# Nanobody changes against a DUF393 domain-containing protein

The target, a DUF393 domain-containing protein from a marine sediment metagenome: MRLTKFDETYIRANTKYFFGQKFITKEQCDSVMSWLKGKDDKEARILVVSWMRADAVWVEEMLPVAMRRFWYVAPLVFVGLKLIKRTLLKRVKELTSSSFKGVD

The starting nanobody, numbered sequentially along its chain: QVQLVETGGGLVQPGGSLKLSCAASGSIFKPNIMGWYRQAPGKQRELVATMDSGGLTVSEDSVKGRFTISRDNAKNTVYLQMNSLKPEDTAVYYCNAYLERRPFLEYWGQGTQVTVSS

This is the structural model for those sequences.
Amino acid sequence: MRLTKFDETYIRANTKYFFGQKFITKEQCDSVMSWLKGKDDKEARILVVSWMRADAVWVEEMLPVAMRRFWYVAPLVFVGLKLIKRTLLKRVKELTSSSFKGVD
Amino acid sequence: QVQLVETGGGLVQPGGSLKLSCAASGSIFKPNIMGWYRQAPGKQRELVATMDSGGLTVSEDSVKGRFTISRDNAKNTVYLQMNSLKPEDTAVYYCNAYLERRPFLEYWGQGTQVTVSS
Repeated sequence: MRLTKFDETYIRANTKYFFGQKFITKEQCDSVMSWLKGKDDKEARILVVSWMRADAVWVEEMLPVAMRRFWYVAPLVFVGLKLIKRTLLKRVKELTSSSFKGVD
Repeated sequence: QVQLVETGGGLVQPGGSLKLSCAASGSIFKPNIMGWYRQAPGKQRELVATMDSGGLTVSEDSVKGRFTISRDNAKNTVYLQMNSLKPEDTAVYYCNAYLERRPFLEYWGQGTQVTVSS
């Protein structure tokens, strides 16, 4: 799987989140790119795409909660989270273009 | 801990059908990706089909049009409907799951034998 700089940044940020939640060790966190590259290309691609898809759903679900908690900057929260969602879904679309699809 | 329990394997004649089932139990975390791999004797394990919780699928070219993956997210269960079976589909079929967006958290079933023979 050919990973872009955006993909690597996302993968490392997602992994760092789980390290911070103590679900993985520092050694695992530091080795996530090697772990992913050791997988079959189709498997690695669907993993990353599925993580991005789940994040996009989570962002949309959390939008009203975040706007209420940070009411004093709610328009910035709205714009920022919507941009994150759209960026994730754009990359999902690029990664799932015709050469990737097995069954629709 | 998480257990993947596969059912539905067996012996079938060429052209026949089988439906594999795999349920994920014992987890406080939801599977994000569930799928099927197979390993024929003397060969490496290969992807058959996978599906994420939102329905995105990937499948091996040799099974397209013959095998259909589906999920019941409420039951954390994945299915593989196998039609028009051929002798080359003979293998041990393994269920696989990745929980949430968690790197390194992959689980495998013990496998179920599918034999396609006259």

All structures and outcomes here come from computation, so they reflect predictions rather than measurements.

## D52G and V58L

How do these CDR2 changes compare with the starting design?

Result: The variant ranks far lower, with no reliable binding pose. Originally, binder Asp52 forms a salt bridge with target Arg53 and a hydrogen bond to Ser50, while binder Val58 rests against target Lys42, Ile46 and Phe100. Glycine cannot supply those polar interactions, which may contribute.

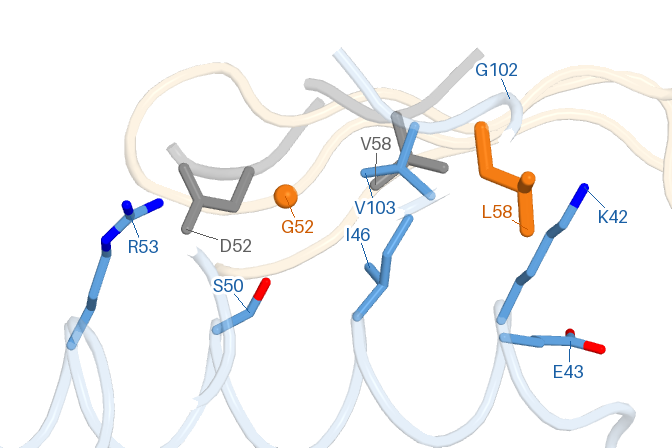
D52G and V58L near target Lys42, Ile46, Ser50 and Arg53, with old side chains gray, new ones orange and target residues blue. Each close-up shows one of several predicted models, with close polar atoms joined by dashes; a bond that most other predictions lack is treated as absent in the text.

## I33V and T57H

What follows from valine in CDR1 and histidine in CDR2?

Result: Predicted affinity rises, making this the current lead. Binder Ile33 contacts target Leu47 and Ser50, whereas Val33 meets Ile46 and Leu47, plausibly a better hydrophobic match. Binder position 57 only grazes the target either way, and binder Asn96 gains a hydrogen bond to target Glu43. Neither change can be credited alone.

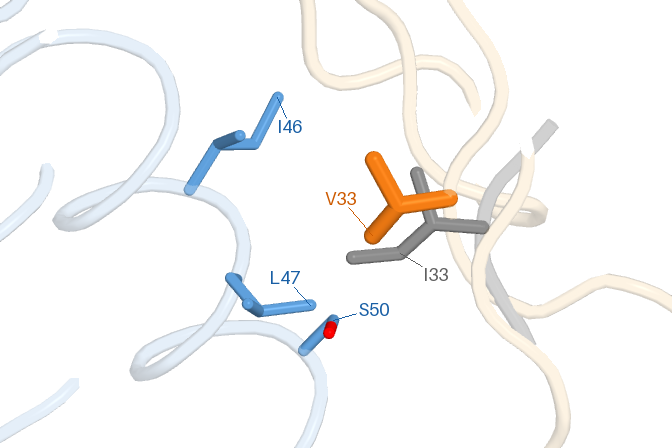
I33V beside target Ile46, Leu47 and Ser50.

## N32W and E100M

How do these hydrophobic replacements in CDR1 and CDR3 fare?

Result: They underperform in silico. Binder Trp32 trades asparagine's hydrogen bond with target Ser50 for one to that residue's backbone, and lies against Leu47, Ser50 and Trp51. Binder Met100 makes no lasting contact. The bond from binder Asn96 to target Glu43 disappears, perhaps offsetting the added packing.

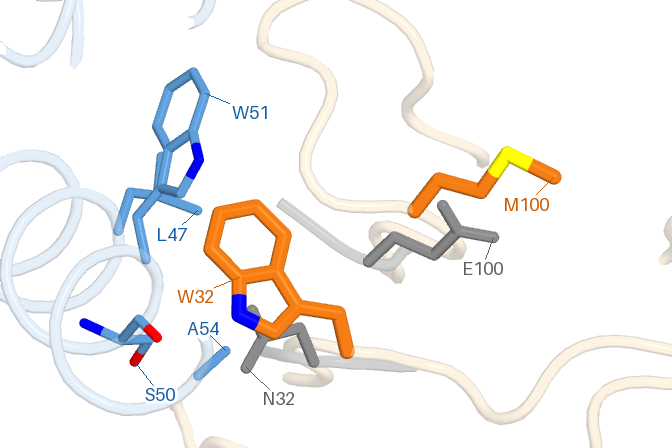
N32W and E100M near target Leu47, Ser50, Trp51 and Ala54.

## P31L and R101K

What happens with leucine in CDR1 and lysine in CDR3?

Result: The variant ranks higher and becomes the current lead. Binder Lys101 preserves arginine's salt bridge to target Asp55, hydrogen bonds to Asn14 and packing against Phe18 and Trp51, while also reaching Ala54. Binder position 31 has no stable contact before or after. Such similar contacts leave the gain largely unexplained.

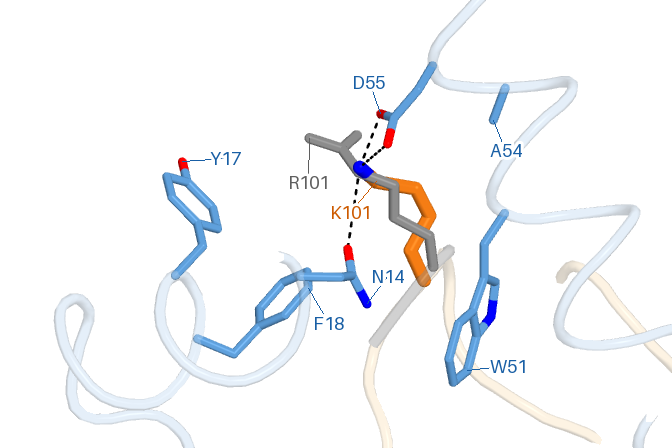
R101K among target Asn14, Phe18, Trp51, Ala54 and Asp55.

## V33H and S59Y

How does the current lead respond to these rings in CDR1 and CDR2?

Result: Predicted affinity falls sharply. Binder His33 still meets target Ile46 and Leu47 and adds a hydrogen bond to Ser50. Binder Tyr59, however, loses serine's backbone hydrogen bond to target Lys42. That loss, or a polar ring beside hydrophobic side chains, could be responsible.

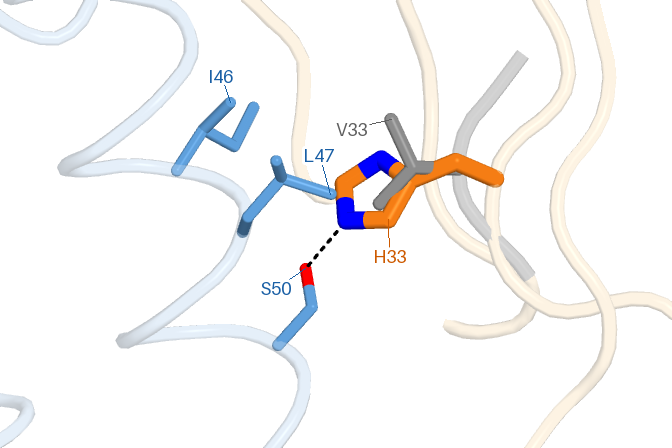
V33H beside target Ile46, Leu47 and Ser50.

## L56I and H57R

What is the effect of changing these CDR2 neighbors?

Result: The variant ranks much lower. Binder Ile56 keeps target Ile46 and Thr96 and gains Arg53, but gives up Val49, Phe100 and Val103. Binder Arg57 loses the backbone hydrogen bond and packing that His57 has with target Lys101 in the current lead. The loop seems to fit less closely.

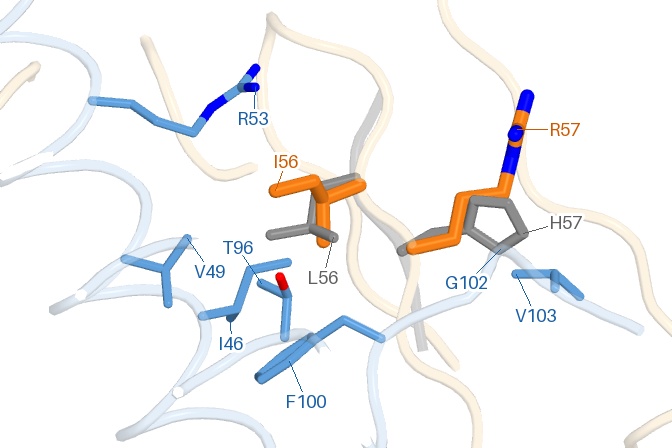
L56I and H57R near target Ile46, Val49, Arg53, Thr96 and Phe100.

## E100P and K101N

Where does this CDR3 pair rank?

Result: It falls far below the current lead. Binder Asn101 retains its packing, but the salt bridge to target Asp55 becomes a neutral hydrogen bond, and only its backbone still bonds to Asn14. Binder Pro100 just brushes target Ala54. The missing positive charge is a likely cost, though proline may also constrain the loop.

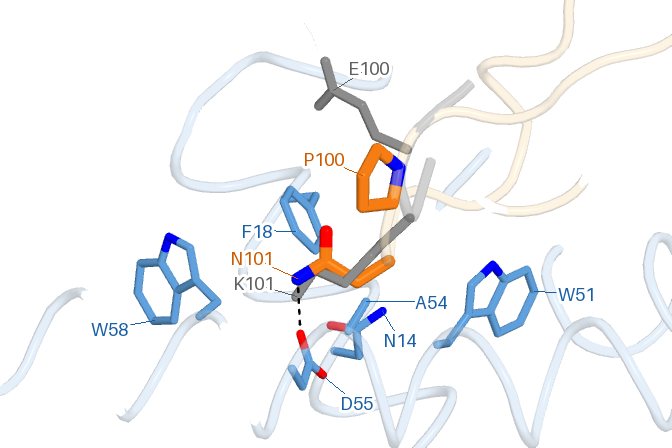
E100P and K101N near target Asn14, Phe18, Trp51, Ala54 and Asp55.

## N32P and L99P

What do prolines at these CDR1 and CDR3 positions do?

Result: The variant outperforms in silico and takes over as the current lead. Neither proline holds a target contact, and the replaced residues make little or none. Elsewhere, binder Thr50, Val58 and Glu100 gain packing against target Glu43, Ile46 and Ala54 respectively, while some other contacts fade. Proline restricts the backbone, so the benefit may come from loop shape.

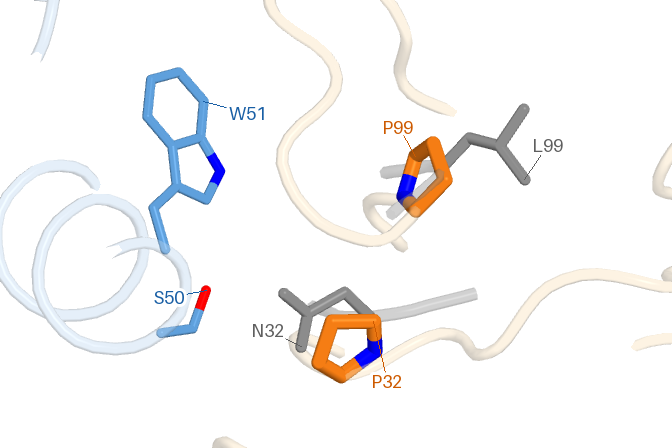
N32P and L99P, with target Ser50 and Trp51.

## L56F and Y98N

How does adding a ring in CDR2 while removing one in CDR3 turn out?

Result: Predicted affinity falls. Binder Phe56 keeps target Ile46 and Thr96 and adds Ser99. Binder Asn98 retains only target Leu47, losing tyrosine's hydrogen bonds and packing with Lys39 and Glu43. Asparagine is probably too short to span that site.

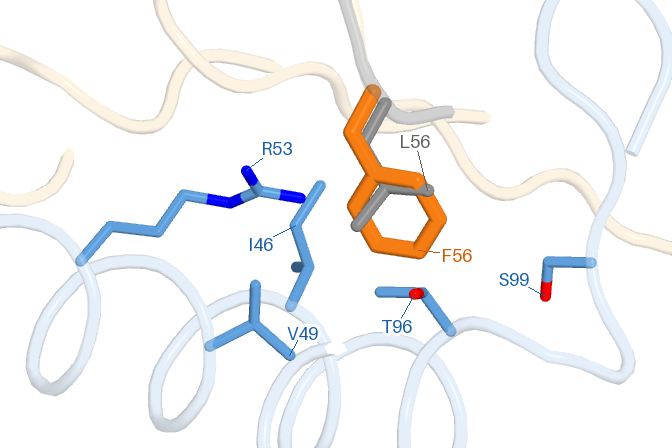
L56F near target Ile46, Thr96 and Ser99.

## E100I and F104Y

What comes of isoleucine and tyrosine at these CDR3 positions?

Result: The variant underperforms badly in silico. Binder Phe104 nestles against target Ile24, Gln28, Val32 and Trp35. Tyr104 keeps Trp35 but shifts toward Phe19 and Ser31, hydrogen bonding to Ser31 and the Val32 backbone. Binder Ile100 loses target Ala54. The hydroxyl may pull the ring from a better hydrophobic seat.

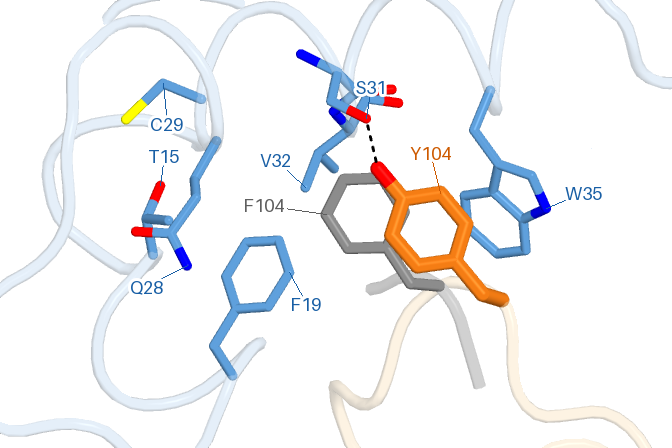
F104Y among target Phe19, Gln28, Ser31, Val32 and Trp35.

## E100F and K101R

How does restoring the CDR3 arginine, now beside phenylalanine, compare?

Result: The variant ranks lower. Binder Phe100 touches target Ala54 as glutamate does. Binder Arg101 keeps the salt bridge to target Asp55 and the hydrogen bonds to Asn14, losing only packing against Asn14. The contacts explain little, though the outcome is consistent with a preference for lysine.

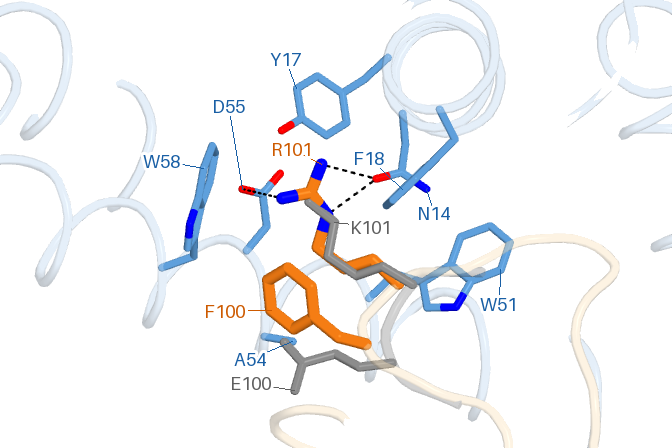
E100F and K101R near target Asn14, Phe18, Trp51, Ala54 and Asp55.

## V33G and Y98F

What happens when these CDR1 and CDR3 side chains are trimmed?

Result: Predicted affinity drops steeply. Binder Gly33 has no side chain to meet target Ile46 and Leu47. Lacking the hydroxyl, binder Phe98 loses target Lys39 and Glu43 and rests against Leu47 and Ser50. Both the hydrophobic and the polar losses could matter.

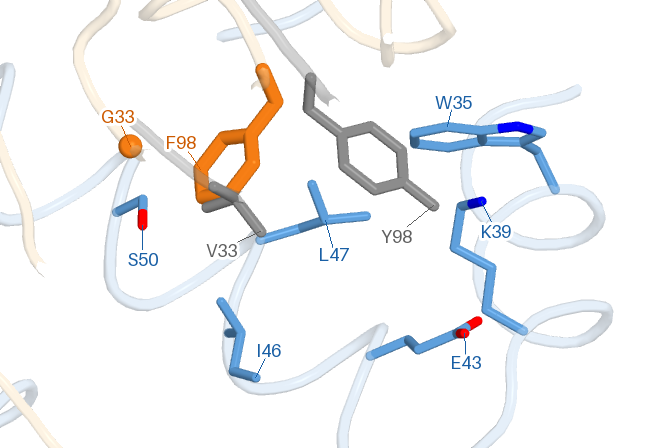
V33G and Y98F near target Lys39, Glu43, Ile46, Leu47 and Ser50.

## N96Y and P103K

How do these longer CDR3 side chains perform?

Result: They rank far lower. Binder Tyr96 keeps the hydrogen bond to target Glu43 and adds packing there. Binder Lys103 leaves proline's place against target Thr15 and Phe18 for Asn14 and Trp51, and binder Lys101 loses its backbone bond to target Asn14. Replacing proline may disturb the loop tip.

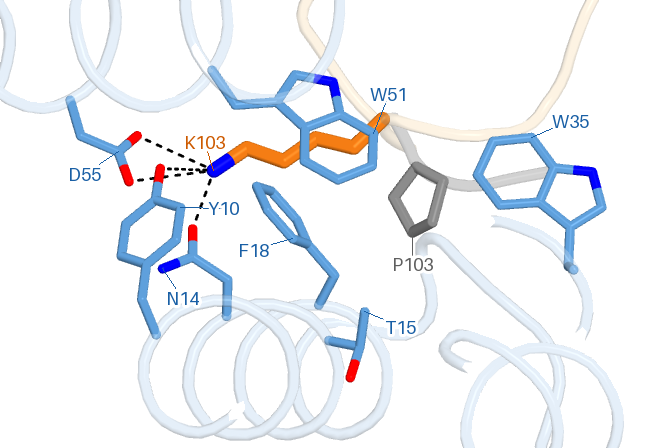
P103K near target Asn14, Thr15, Phe18 and Trp51.

## V33F and Y98E

What follows from a ring in CDR1 and an acid in CDR3?

Result: The variant underperforms by a wide margin in silico. Binder Phe33 contacts the same target residues as valine, Ile46 and Leu47. Binder Glu98 forms a salt bridge with target Lys39, but loses tyrosine's packing and sits near the negative Glu43. Repulsion may cancel the new attraction.

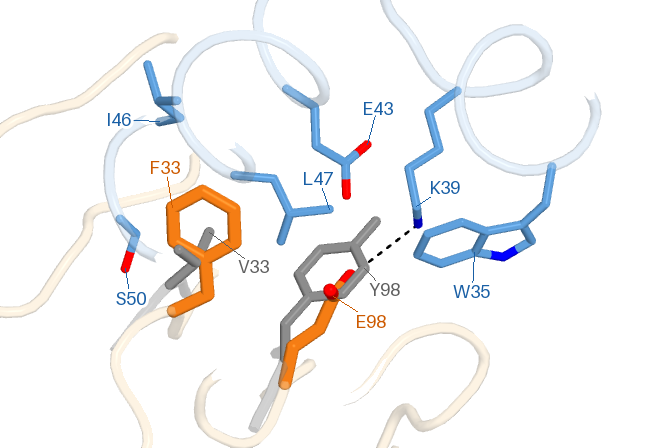
V33F and Y98E near target Lys39, Glu43, Ile46 and Leu47.

## T50Q and P103R

What is the outcome with glutamine in CDR2 and arginine in CDR3?

Result: The variant ranks much lower, and its pose is too uncertain to assign contacts. In the current lead, binder Thr50 lies against target Glu43, and binder Pro103 against target Thr15 and Phe18. As with lysine, a long charged residue may suit position 103 poorly.

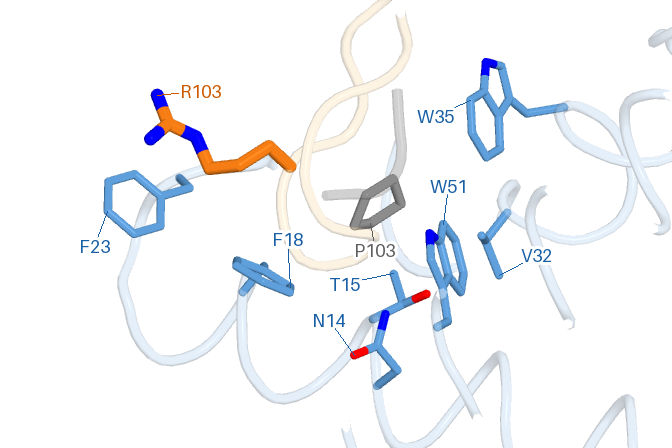
P103R laid onto the current lead's pose, near target Asn14, Thr15 and Phe18.

## N96D and Y98D

How do aspartates fare at these CDR3 positions?

Result: Predicted affinity falls heavily. Binder Asn96 and Tyr98 both hydrogen bond to target Glu43, whereas both aspartates put negative charge beside it. Binder Asp98 keeps target Leu47 but loses Lys39. Charge repulsion is the likely explanation.

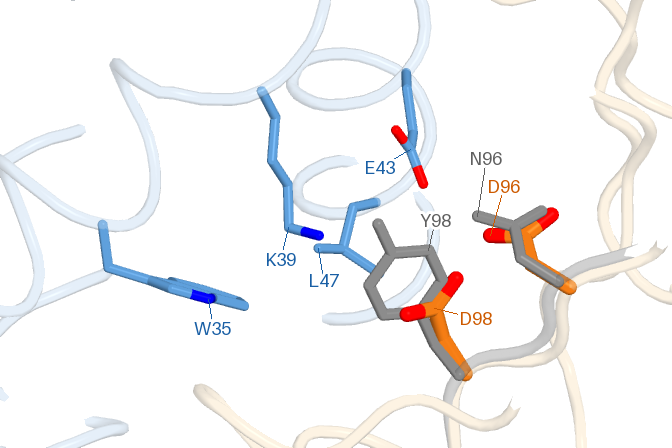
N96D and Y98D near target Lys39, Glu43 and Leu47.

## The final design

The best design carries P31L, N32P, I33V, T57H, L99P and R101K. It ranks far higher than the start, with a confidently predicted interface.

Its sequence: QVQLVETGGGLVQPGGSLKLSCAASGSIFKLPVMGWYRQAPGKQRELVATMDSGGLHVSEDSVKGRFTISRDNAKNTVYLQMNSLKPEDTAVYYCNAYPEKRPFLEYWGQGTQVTVSS

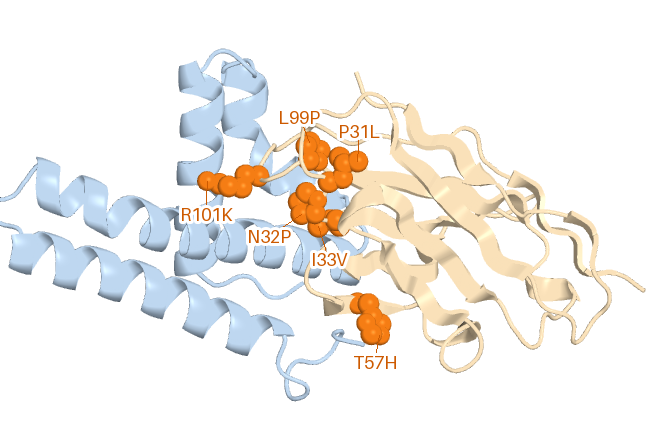
The final complex, with the target pale blue, the binder pale orange and side chains that differ from the start as orange spheres.

## What this target wants from a binder

Because the changes come in pairs, preferences at single positions remain inferences.

Around target Lys39 and Glu43, the predictions favor neutral hydrogen bonding groups: binder Tyr37, Asn96 and especially Tyr98, whose ring also reaches target Leu47. Every variant replacing Tyr98 ranks lower. Binder acids appear further out, with Glu106 pairing with target Lys39 and Asp61 with target Lys42.

Along target Ile46 and Leu47, the predictions favor modest aliphatic side chains, namely binder Val33, Leu56 and Val58. At the CDR3 tip, they favor a positive Lys101 facing target Asp55 and Asn14, Pro103 against target Thr15 and Phe18, and a nonpolar Phe104 against target Ile24, Val32 and Trp35. Binder prolines at 32 and 99 may support the loops indirectly.

The predictions argue against acids at binder positions 96 and 98, glycine or rings at 33, hydrophobic replacements for Glu100, a neutral residue at 101, long basic side chains at 103 and a hydroxyl on the ring at 104.